# Shaping a Minibinder for an HxlR-Type Helix-Turn-Helix Protein

A tyrosine on a helix, with an asparagine beside it and several arginines nearby, marks the binding site on this target, an HTH hxlR-type domain-containing protein from Bacillota.

Target sequence: MIETHYDCPCLEKCPLNYAMSIIGGKWKMQIICALNNKGTLRYNELRRKMDKISNTVLAASLRELEEEGLVTRKVYMEVPIKVEYATTELCDKLMPILEGLSDWGEELMAARGLPTIAEVKEEQGGPRE

Starting binder, 74 residues: SPEEEEDRFLQGFAAAVAMTEYLMEHEGMTARQALDEVERLYEEIGFSQGPRVMAFARAFFRERRRLAGLPPDQ

Here is the predicted structure of the unmutated complex.
């Protein structure tokens, strides 16, 4: 349900602009999606899911997500050393919004003749289990 | 195995970054002071990848400081 027309007071203070400053960039949304889909992941597991991301970019992106309250980090000083990441309740509230944006993006891609997610999964055999 | 060694490096790197950030934020240390403490811990526990991890962690914090427009860490 679309309830209200939102009058943005200015772009510098706009809540939409603020939200985009937090979640903008390819890597942050990929990280959030990986954690949402798989649950808690270790750093090395997350690194492997990110298509050739550097350690510098991954560590910086995770730190920013932690500072924004979207991701938690736990360090286990054991042998072997373990660092785990998970989404927060705030991030869980964000996920339906991202799904809606993804739906809009897929509609636009289809209208423009770009491969949809369904078409890409069929070509790659789709995920199993 | 080489894959297990790389996993130990990656985990150690993530831990070093996390511990360094914690020490800076909650103990009032500079990045150099925090990294020195993390290195001493890794030496104390005998972490075999420690020297490699610390080289990468120091480079990470140098770059982060540079991008923030701050002078090199003393």
């Amino acid at each position: 349900m679309i309830e209200t027309h939102y009058d943005c007071p200015c772009l510098e203070k706009c809540p939409l602009n603020y939200a985009m400053s937090i979640i903008g960039g390819k890597w942050k949304m990929q990280i959030i999606c990986a954690l949402n889909n798989k649950g808690t992941l270790r750093y090395n597991e997350l690194r492997r899911k990110m298509d050739k991301i550097s350690n510098t970019v991954l560590a910086a992106s995770l730190r920013e997500l932690e500072e924004e309250g979207l991701v938690t980090r736990k360090v286990y000083m054991e042998v072997p050393i373990k660092v785990e990441y998970a989404t927060t309740e705030l991030c869980d509230k964000l996920m339906p919004i991202l799904e809606g944006l993804s739906d809009w993006g897929e509609e636009l891609m289809a209208a423009r003749g770009l491969p949809t997610i369904a078409e890409v999964k069929e070509e790659q055999g789709g995920p199993r289990e | 195995s080489p894959e297990e060694e790389e996993d130990r490096f990656l985990q150690g790197f993530a831990a070093a970054v996390a511990m360094t950030e914690y020490l800076m934020e909650h103990e009032g240390m500079t990045a150099r002071q925090a990294l020195d403490e993390v290195e001493r811990l890794y030496e104390e526990i005998g972490f075999s990848q420690g020297p490699r991890v610390m080289a990468f962690a120091r480079a990470f914090f140098r770059e982060r400081r540079r991008l923030a427009g701050l002078p090199p860490d003393q």

The binder's first helix lies across that tyrosine, Tyr43, and reaches from the target's Arg48 to its Arg63. All structures here are predicted, and every verdict on binding is computed from them rather than measured. Each step mutates the reference, meaning the best design so far.

## Step 1: R64W

Is R64W a gain or a loss for binding?

Result: Seemingly a large loss in predicted binding. Binder Arg64, on helix 3, sits near the like charge of target Arg63. Tryptophan removes that charge, yet the variant cannot be placed reliably on the target, perhaps because the rigid ring is too bulky.

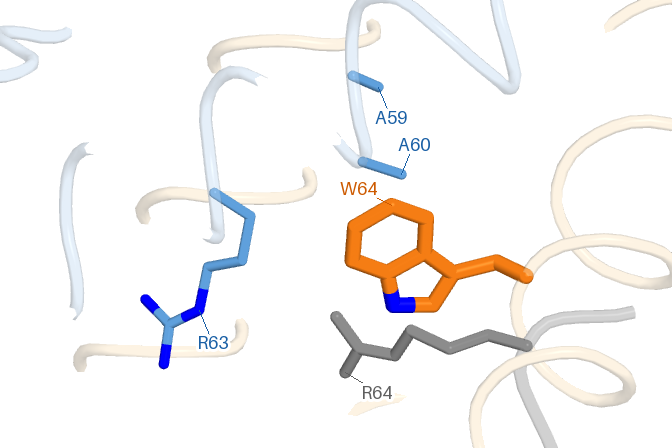
R64W overlaid on the earlier pose, with the old side chain gray, the new one orange, and target Ala59, Ala60 and Arg63 blue. The close-ups each come from a single predicted structure, whose polar contacts are dashed; a bond that most other predictions lack is treated as absent in the text.

## Step 2: F60Y

What is F60Y likely to do to binding?

Result: Likely enhance it, by prediction, and F60Y joins the reference. Like phenylalanine, the tyrosine on helix 3 rests against target Thr56, Ala59 and Ala60. Elsewhere, binder Ala15 reaches target Ile81, while binder Glu21 and Glu25 lose their salt bridges to target Arg63. The hydroxyl may suit a partly exposed position, but the contacts do not clearly explain the gain.

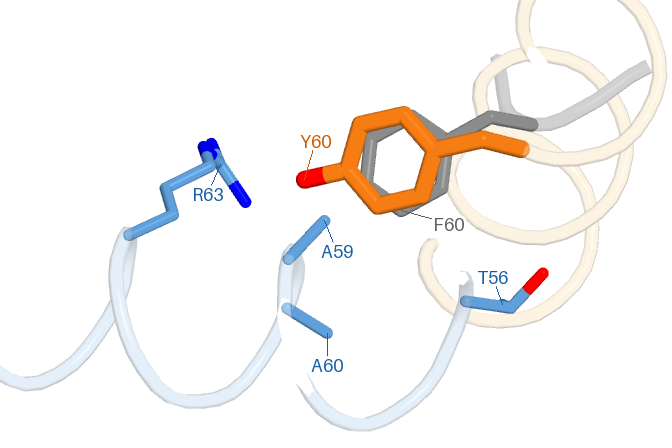
F60Y beside target Thr56, Ala59, Ala60 and Arg63.

## Step 3: A14K and A15V

Do A14K and A15V improve complementarity at the interface?

Result: No, predicted binding worsens greatly. These helix 1 alanines touch target Tyr43 and Ile81 respectively, and replacing them leaves no trustworthy binding arrangement. Larger side chains may push the helix off the surface, though the two effects cannot be separated here.

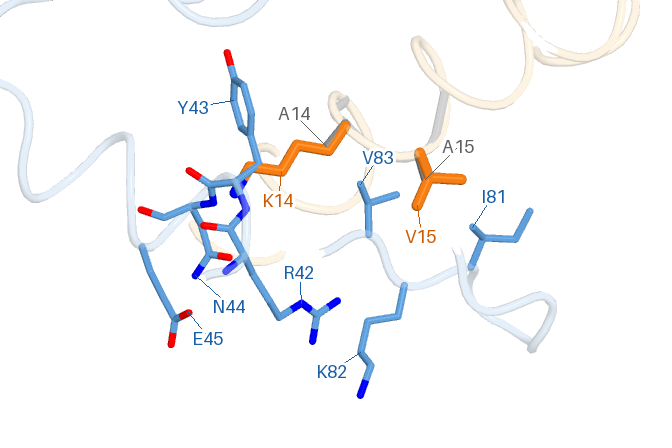
A14K and A15V overlaid on the earlier pose, near target Tyr43, Asn44, Ile81 and Val83.

## Step 4: Q11D and R64M

Would swapping the reference for the variant with Q11D and R64M improve the binder?

Result: Yes, a predicted improvement, and both mutations are carried forward. Binder Asp11 keeps glutamine's hydrogen bond to target Asn44 and adds one to that residue's backbone. Binder Met64 settles against target Ala60 and removes a positive charge near target Arg63, whose salt bridges with binder Glu21 and Glu25 return. Either mutation could supply the gain.

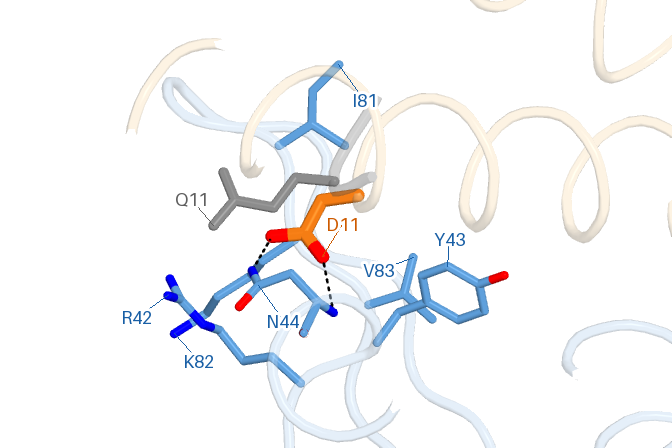
Q11D among target Arg42, Tyr43, Asn44 and Lys82.

## Step 5: A15I

Does A15I help or hurt?

Result: It hurts predicted binding. Binder Ala15 only grazes target Val75, Ile81 and Val83, whereas isoleucine presses against Ile81, Lys82 and Val83. However, binder Tyr42 and Phe47 lose target Ile81, and binder Asp11 loses its bond to the target backbone. The added bulk seems to displace useful neighbours.

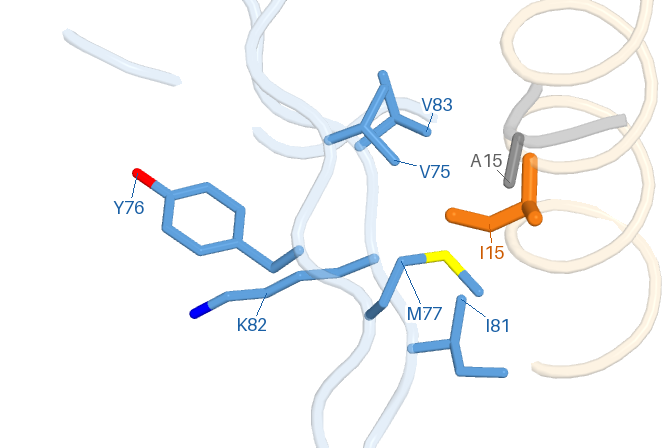
A15I near target Val75, Ile81, Lys82 and Val83.

## Step 6: F47G

Would you call F47G a gain or a loss?

Result: Seemingly a heavy loss, as modelled. Phe47, in a binder loop, leans on target Ile81, and the glycine variant finds no convincing position on the target. Glycine removes a hydrophobic ring and frees the backbone, so both the contact and the loop's shape may suffer.

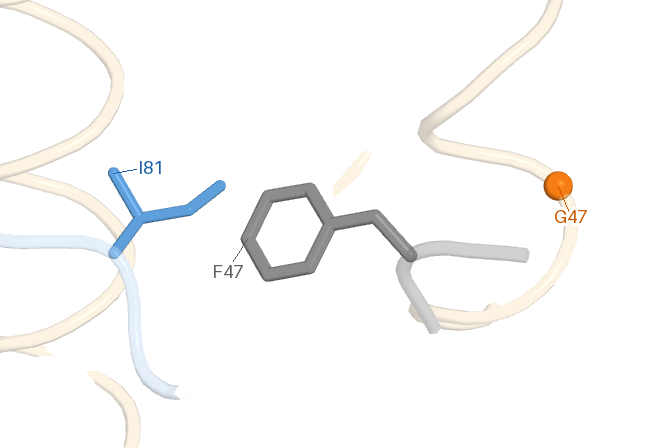
F47G overlaid on the earlier pose, beside target Ile81.

## Step 7: F13L

What is F13L expected to do to binding?

Result: Likely diminish it, in the model. From helix 1, binder Phe13 spans target Tyr43, Asn55 and Ala59, but leucine reaches only Asn55. Binder Asp11 also loses its bond to the target backbone. Hydrophobic character apparently cannot replace the breadth of the ring.

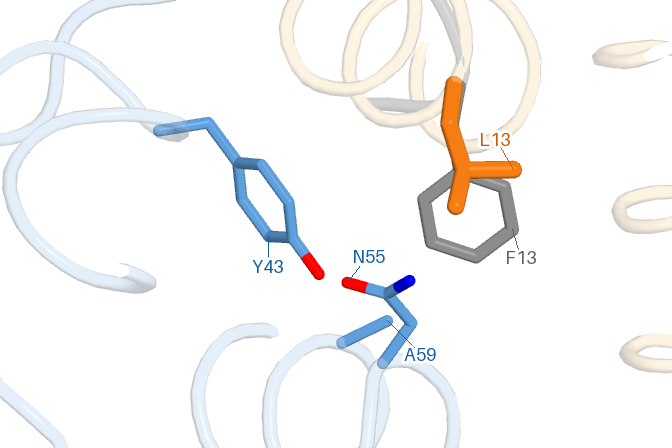
F13L facing target Tyr43, Asn55 and Ala59.

## Step 8: E6K

Does E6K improve the match between the two surfaces?

Result: No, computed binding worsens. Neither side chain at this helix 1 position touches the target consistently, although binder Asp11 loses some of its hold on target Asn44. Direct contacts offer no explanation, but lysine may be unwelcome at longer range near an arginine-rich surface.

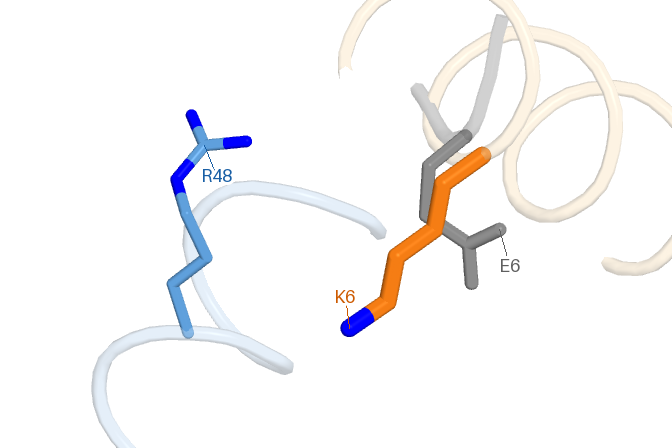
E6K shown with target Arg48.

## Step 9: A18D

Would the A18D variant be an advance on the reference?

Result: No, a severe predicted setback. Binder Ala18, on helix 1, lies against target Arg73. Aspartate might seem a natural partner for arginine, yet no dependable complex emerges. The space probably cannot accommodate a larger, charged group that must shed its water.

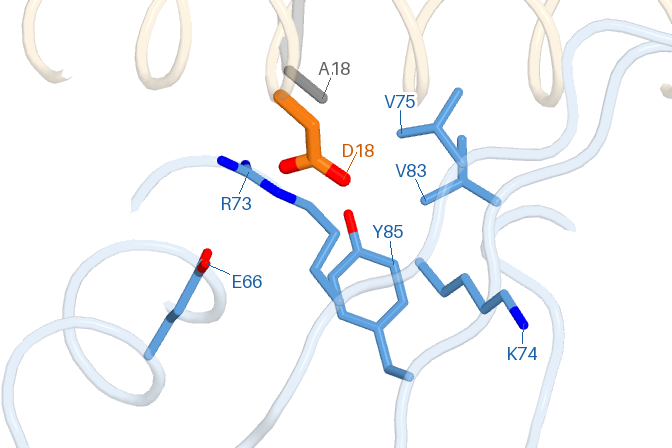
A18D overlaid on the earlier pose, near target Glu66, Arg73, Val75 and Tyr85.

## Step 10: D7S and E25Q

Do D7S and E25Q help or hurt?

Result: Together they hurt modelled binding. Toward opposite ends of helix 1, binder Asp7 and Glu25 form salt bridges with target Arg48 and Arg63 respectively. Serine manages a hydrogen bond to Arg48, while glutamine makes no lasting contact. Losing the charge pairs plausibly explains the decline, though each mutation's share is unknown.

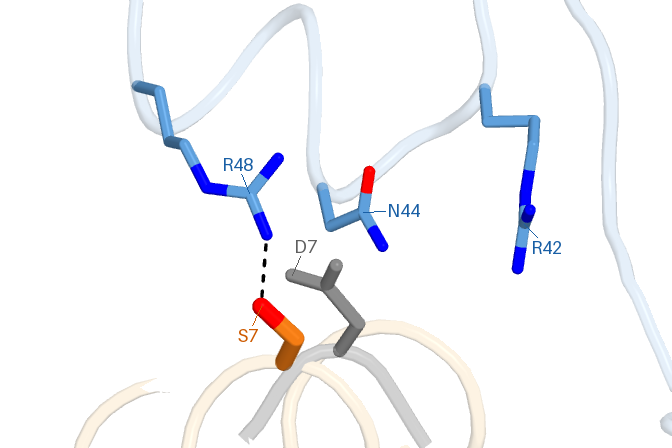
D7S near target Arg42, Asn44 and Arg48.

## Step 11: L10V

Is the L10V variant a gain or a loss, in your view?

Result: Seemingly a loss in computed binding. Valine on helix 1 touches target Tyr43, Asn44 and Arg47 just as leucine does, but neighbouring binder Asp11 loses its hydrogen bonds to Asn44. The shorter side chain, branched close to the backbone, may shift how the helix sits.

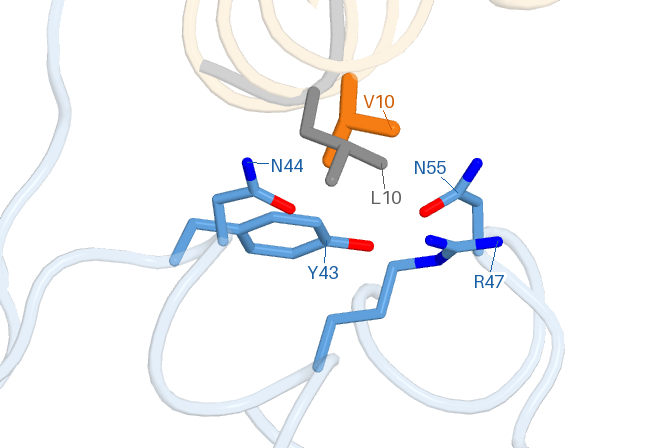
L10V among target Tyr43, Asn44, Arg47 and Asn55.

## Step 12: D11N and E21K

What are D11N and E21K likely to do to binding?

Result: Likely diminish it sharply, according to the prediction. In the reference, binder Asp11 hydrogen-bonds to target Asn44, and binder Glu21 pairs with target Arg63 and Arg73. The variant has no credible docked position. Lysine could repel both arginines, but this step alone cannot divide the blame.

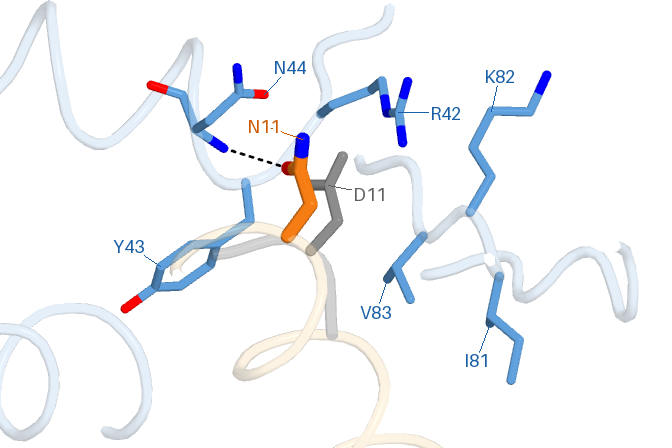
D11N overlaid on the earlier pose, near target Arg42, Tyr43 and Asn44.

## Step 13: L10N and Y60H

Do L10N and Y60H make the interface more complementary?

Result: No, predicted binding worsens. Binder Asn10 keeps target Tyr43 and hydrogen-bonds to Asn55, but gives up leucine's contacts with Asn44 and Arg47. Binder His60 retains only target Thr56, losing Ala59 and Ala60, including a hydrogen bond to the latter's backbone. Binder Phe13 also slips off target Tyr43 and Ala59. Together, the more polar replacements appear to sacrifice too much packing.

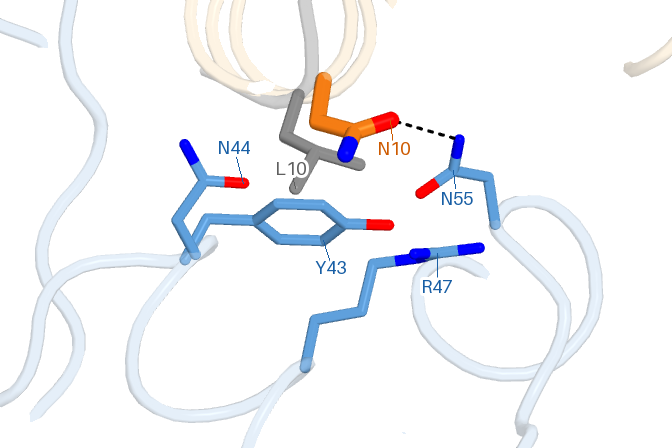
L10N beside target Tyr43, Asn44, Arg47 and Asn55.

## Step 14: T20V and M24R

Would adopting T20V and M24R improve on the reference?

Result: No, a major setback in the prediction. Binder Thr20 and Met24, on helix 1, have no regular partners on the target, yet the variant's placement becomes wholly uncertain. The contacts do not explain this; disturbed packing within the binder is one possibility.

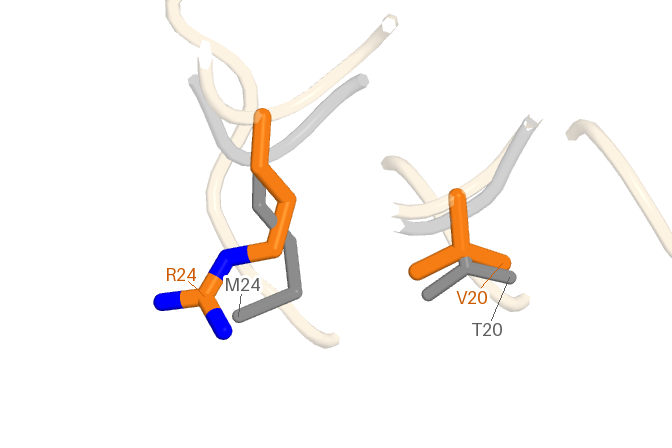
T20V and M24R, with no target residue close enough to be drawn.

## Step 15: F13T

Does F13T help or hurt?

Result: It hurts expected binding. Threonine merely brushes target Tyr43 and Asn55 and misses Ala59, all of which the ring covers. Binder Phe56 now meets target Asn55 and Thr56, and binder Ala15 replaces Phe47 against target Ile81, but these shifts apparently fail to compensate.

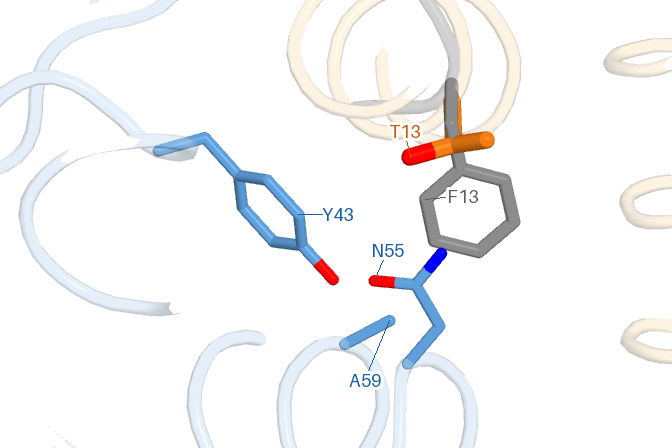
F13T opposite target Tyr43, Asn55 and Ala59.

## Step 16: A14Y

Should A14Y count as a gain or a loss?

Result: Seemingly a large loss in modelled binding. Binder Ala14 nestles against target Tyr43 and Val83, and with tyrosine there the proteins have no reliable fit. As the paired mutations of step 3 suggest, this position probably has room for little beyond a methyl group.

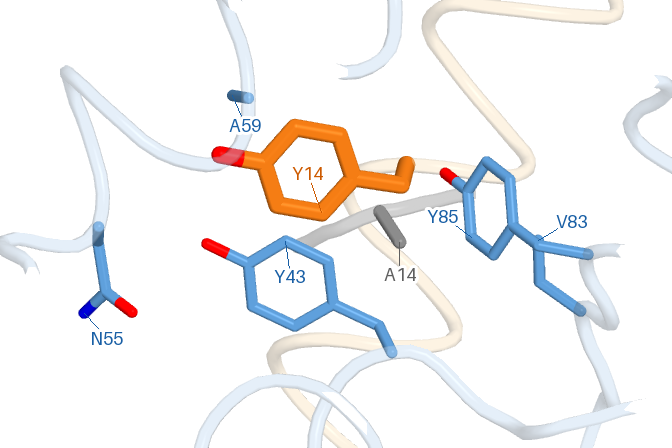
A14Y overlaid on the earlier pose, among target Tyr43, Val83 and Tyr85.

## Step 17: L10M

How is L10M likely to affect binding?

Result: It is predicted to diminish it. Methionine keeps target Tyr43 and Asn44 but loses Arg47. Binder Asp7 gains a hydrogen bond to target Asn44, while binder Asp11 loses its own, as it does with L10V. Leucine's particular shape seems to support that polar network.

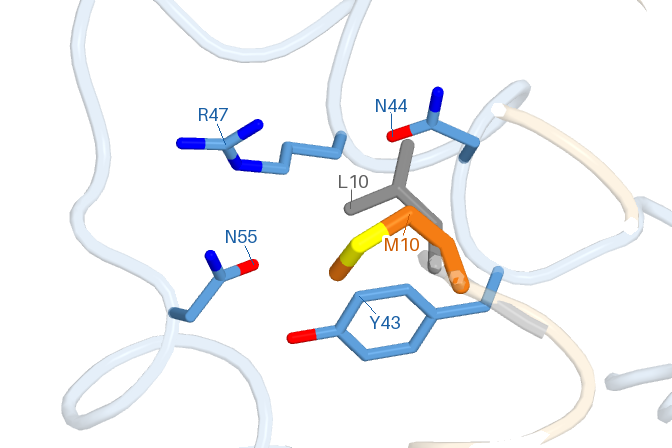
L10M near target Tyr43, Asn44, Arg47 and Asn55.

## Step 18: L41Y

Does L41Y improve complementarity with the target?

Result: Yes, predicted binding improves, and this variant becomes the reference. On helix 2, binder Leu41 touches target Met77, whereas tyrosine lies against target Ile81 and hydrogen-bonds to its backbone. Binder Asp11 gains contact with target Arg42 and a bond to the Tyr43 backbone, although binder Ala14, Met19 and Tyr42 lose some packing. A ring with a polar tip seems well suited to this target loop, which offers both hydrophobic surface and accessible backbone.

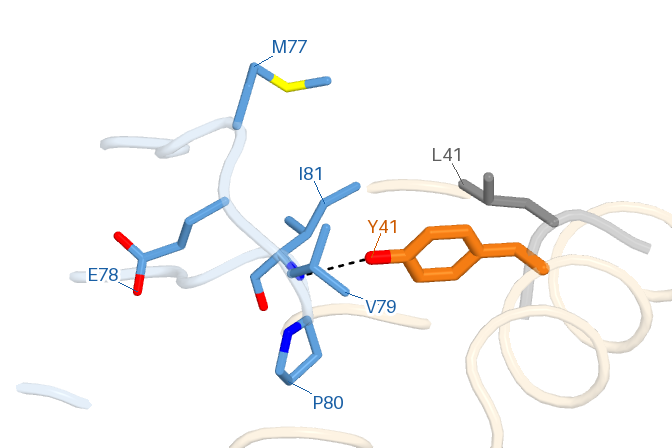
L41Y alongside target Met77, Val79, Pro80 and Ile81.

## Step 19: D11N

Would swapping the reference for the D11N variant improve the binder?

Result: No, the prediction is a lateral change, so Asp11 stays. Asparagine loses the salt bridge to target Arg42 but keeps the hydrogen bonds to target Tyr43 and Asn44, while binder Glu3 gains a salt bridge to target Arg48. Hydrogen bonding may therefore matter more than charge here. This points to E21K as the likelier problem in step 12, although the reference has since changed.

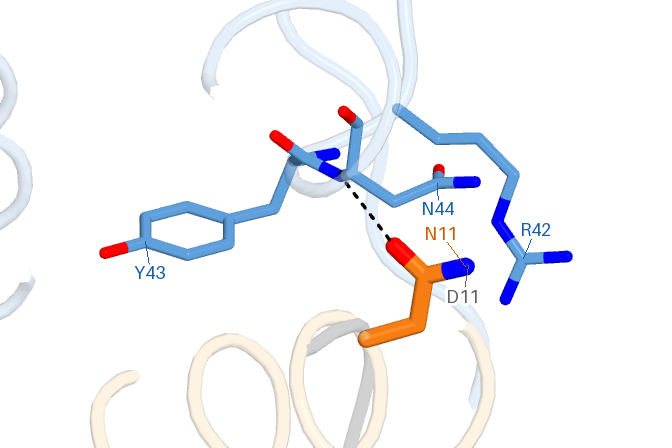
D11N beside target Arg42, Tyr43 and Asn44.

## The best design and what the target favors

The best design is that of step 18. It carries Q11D, L41Y, F60Y and R64M, ranks far above the start in predicted binding, and has a confidently modelled interface.

Final sequence: SPEEEEDRFLDGFAAAVAMTEYLMEHEGMTARQALDEVERYYEEIGFSQGPRVMAFARAYFREMRRLAGLPPDQ

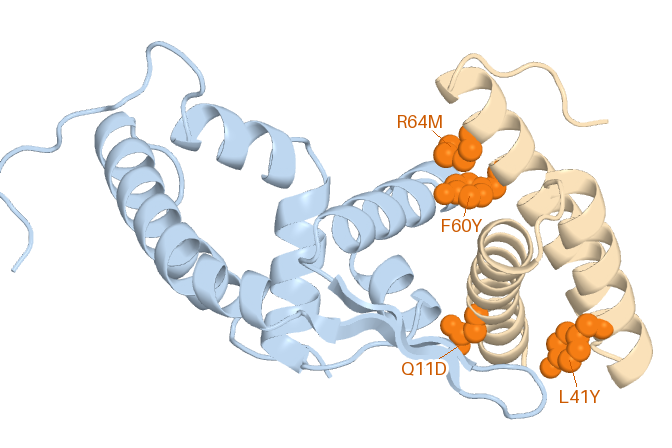
The whole final complex, with the target pale blue, the binder pale orange, and side chains that differ from the start as orange spheres.

The predictions favor a first helix that fits closely around target Tyr43, with leucine at binder position 10, phenylalanine at 13, and small alanines at 14, 15 and 18. Position 11 suits a short hydrogen-bonding residue, aspartate or asparagine, directed at target Asn44 and the nearby backbone. Acidic residues at binder positions 7, 21 and 25 complement target Arg48, Arg63 and Arg73, though their value is inferred from paired mutations.

On the flanks, the predictions favor binder Tyr41 against target Ile81, phenylalanine retained at loop position 47, and binder Tyr60 and Met64 over the patch around target Ala60. They disfavor bulk or charge where helix 1 lies closest to the target, smaller replacements for the aromatic rings, tryptophan at 64, and probably added positive charge along helix 1. Even binder positions 6, 20 and 24, which lack lasting target contacts, call for caution.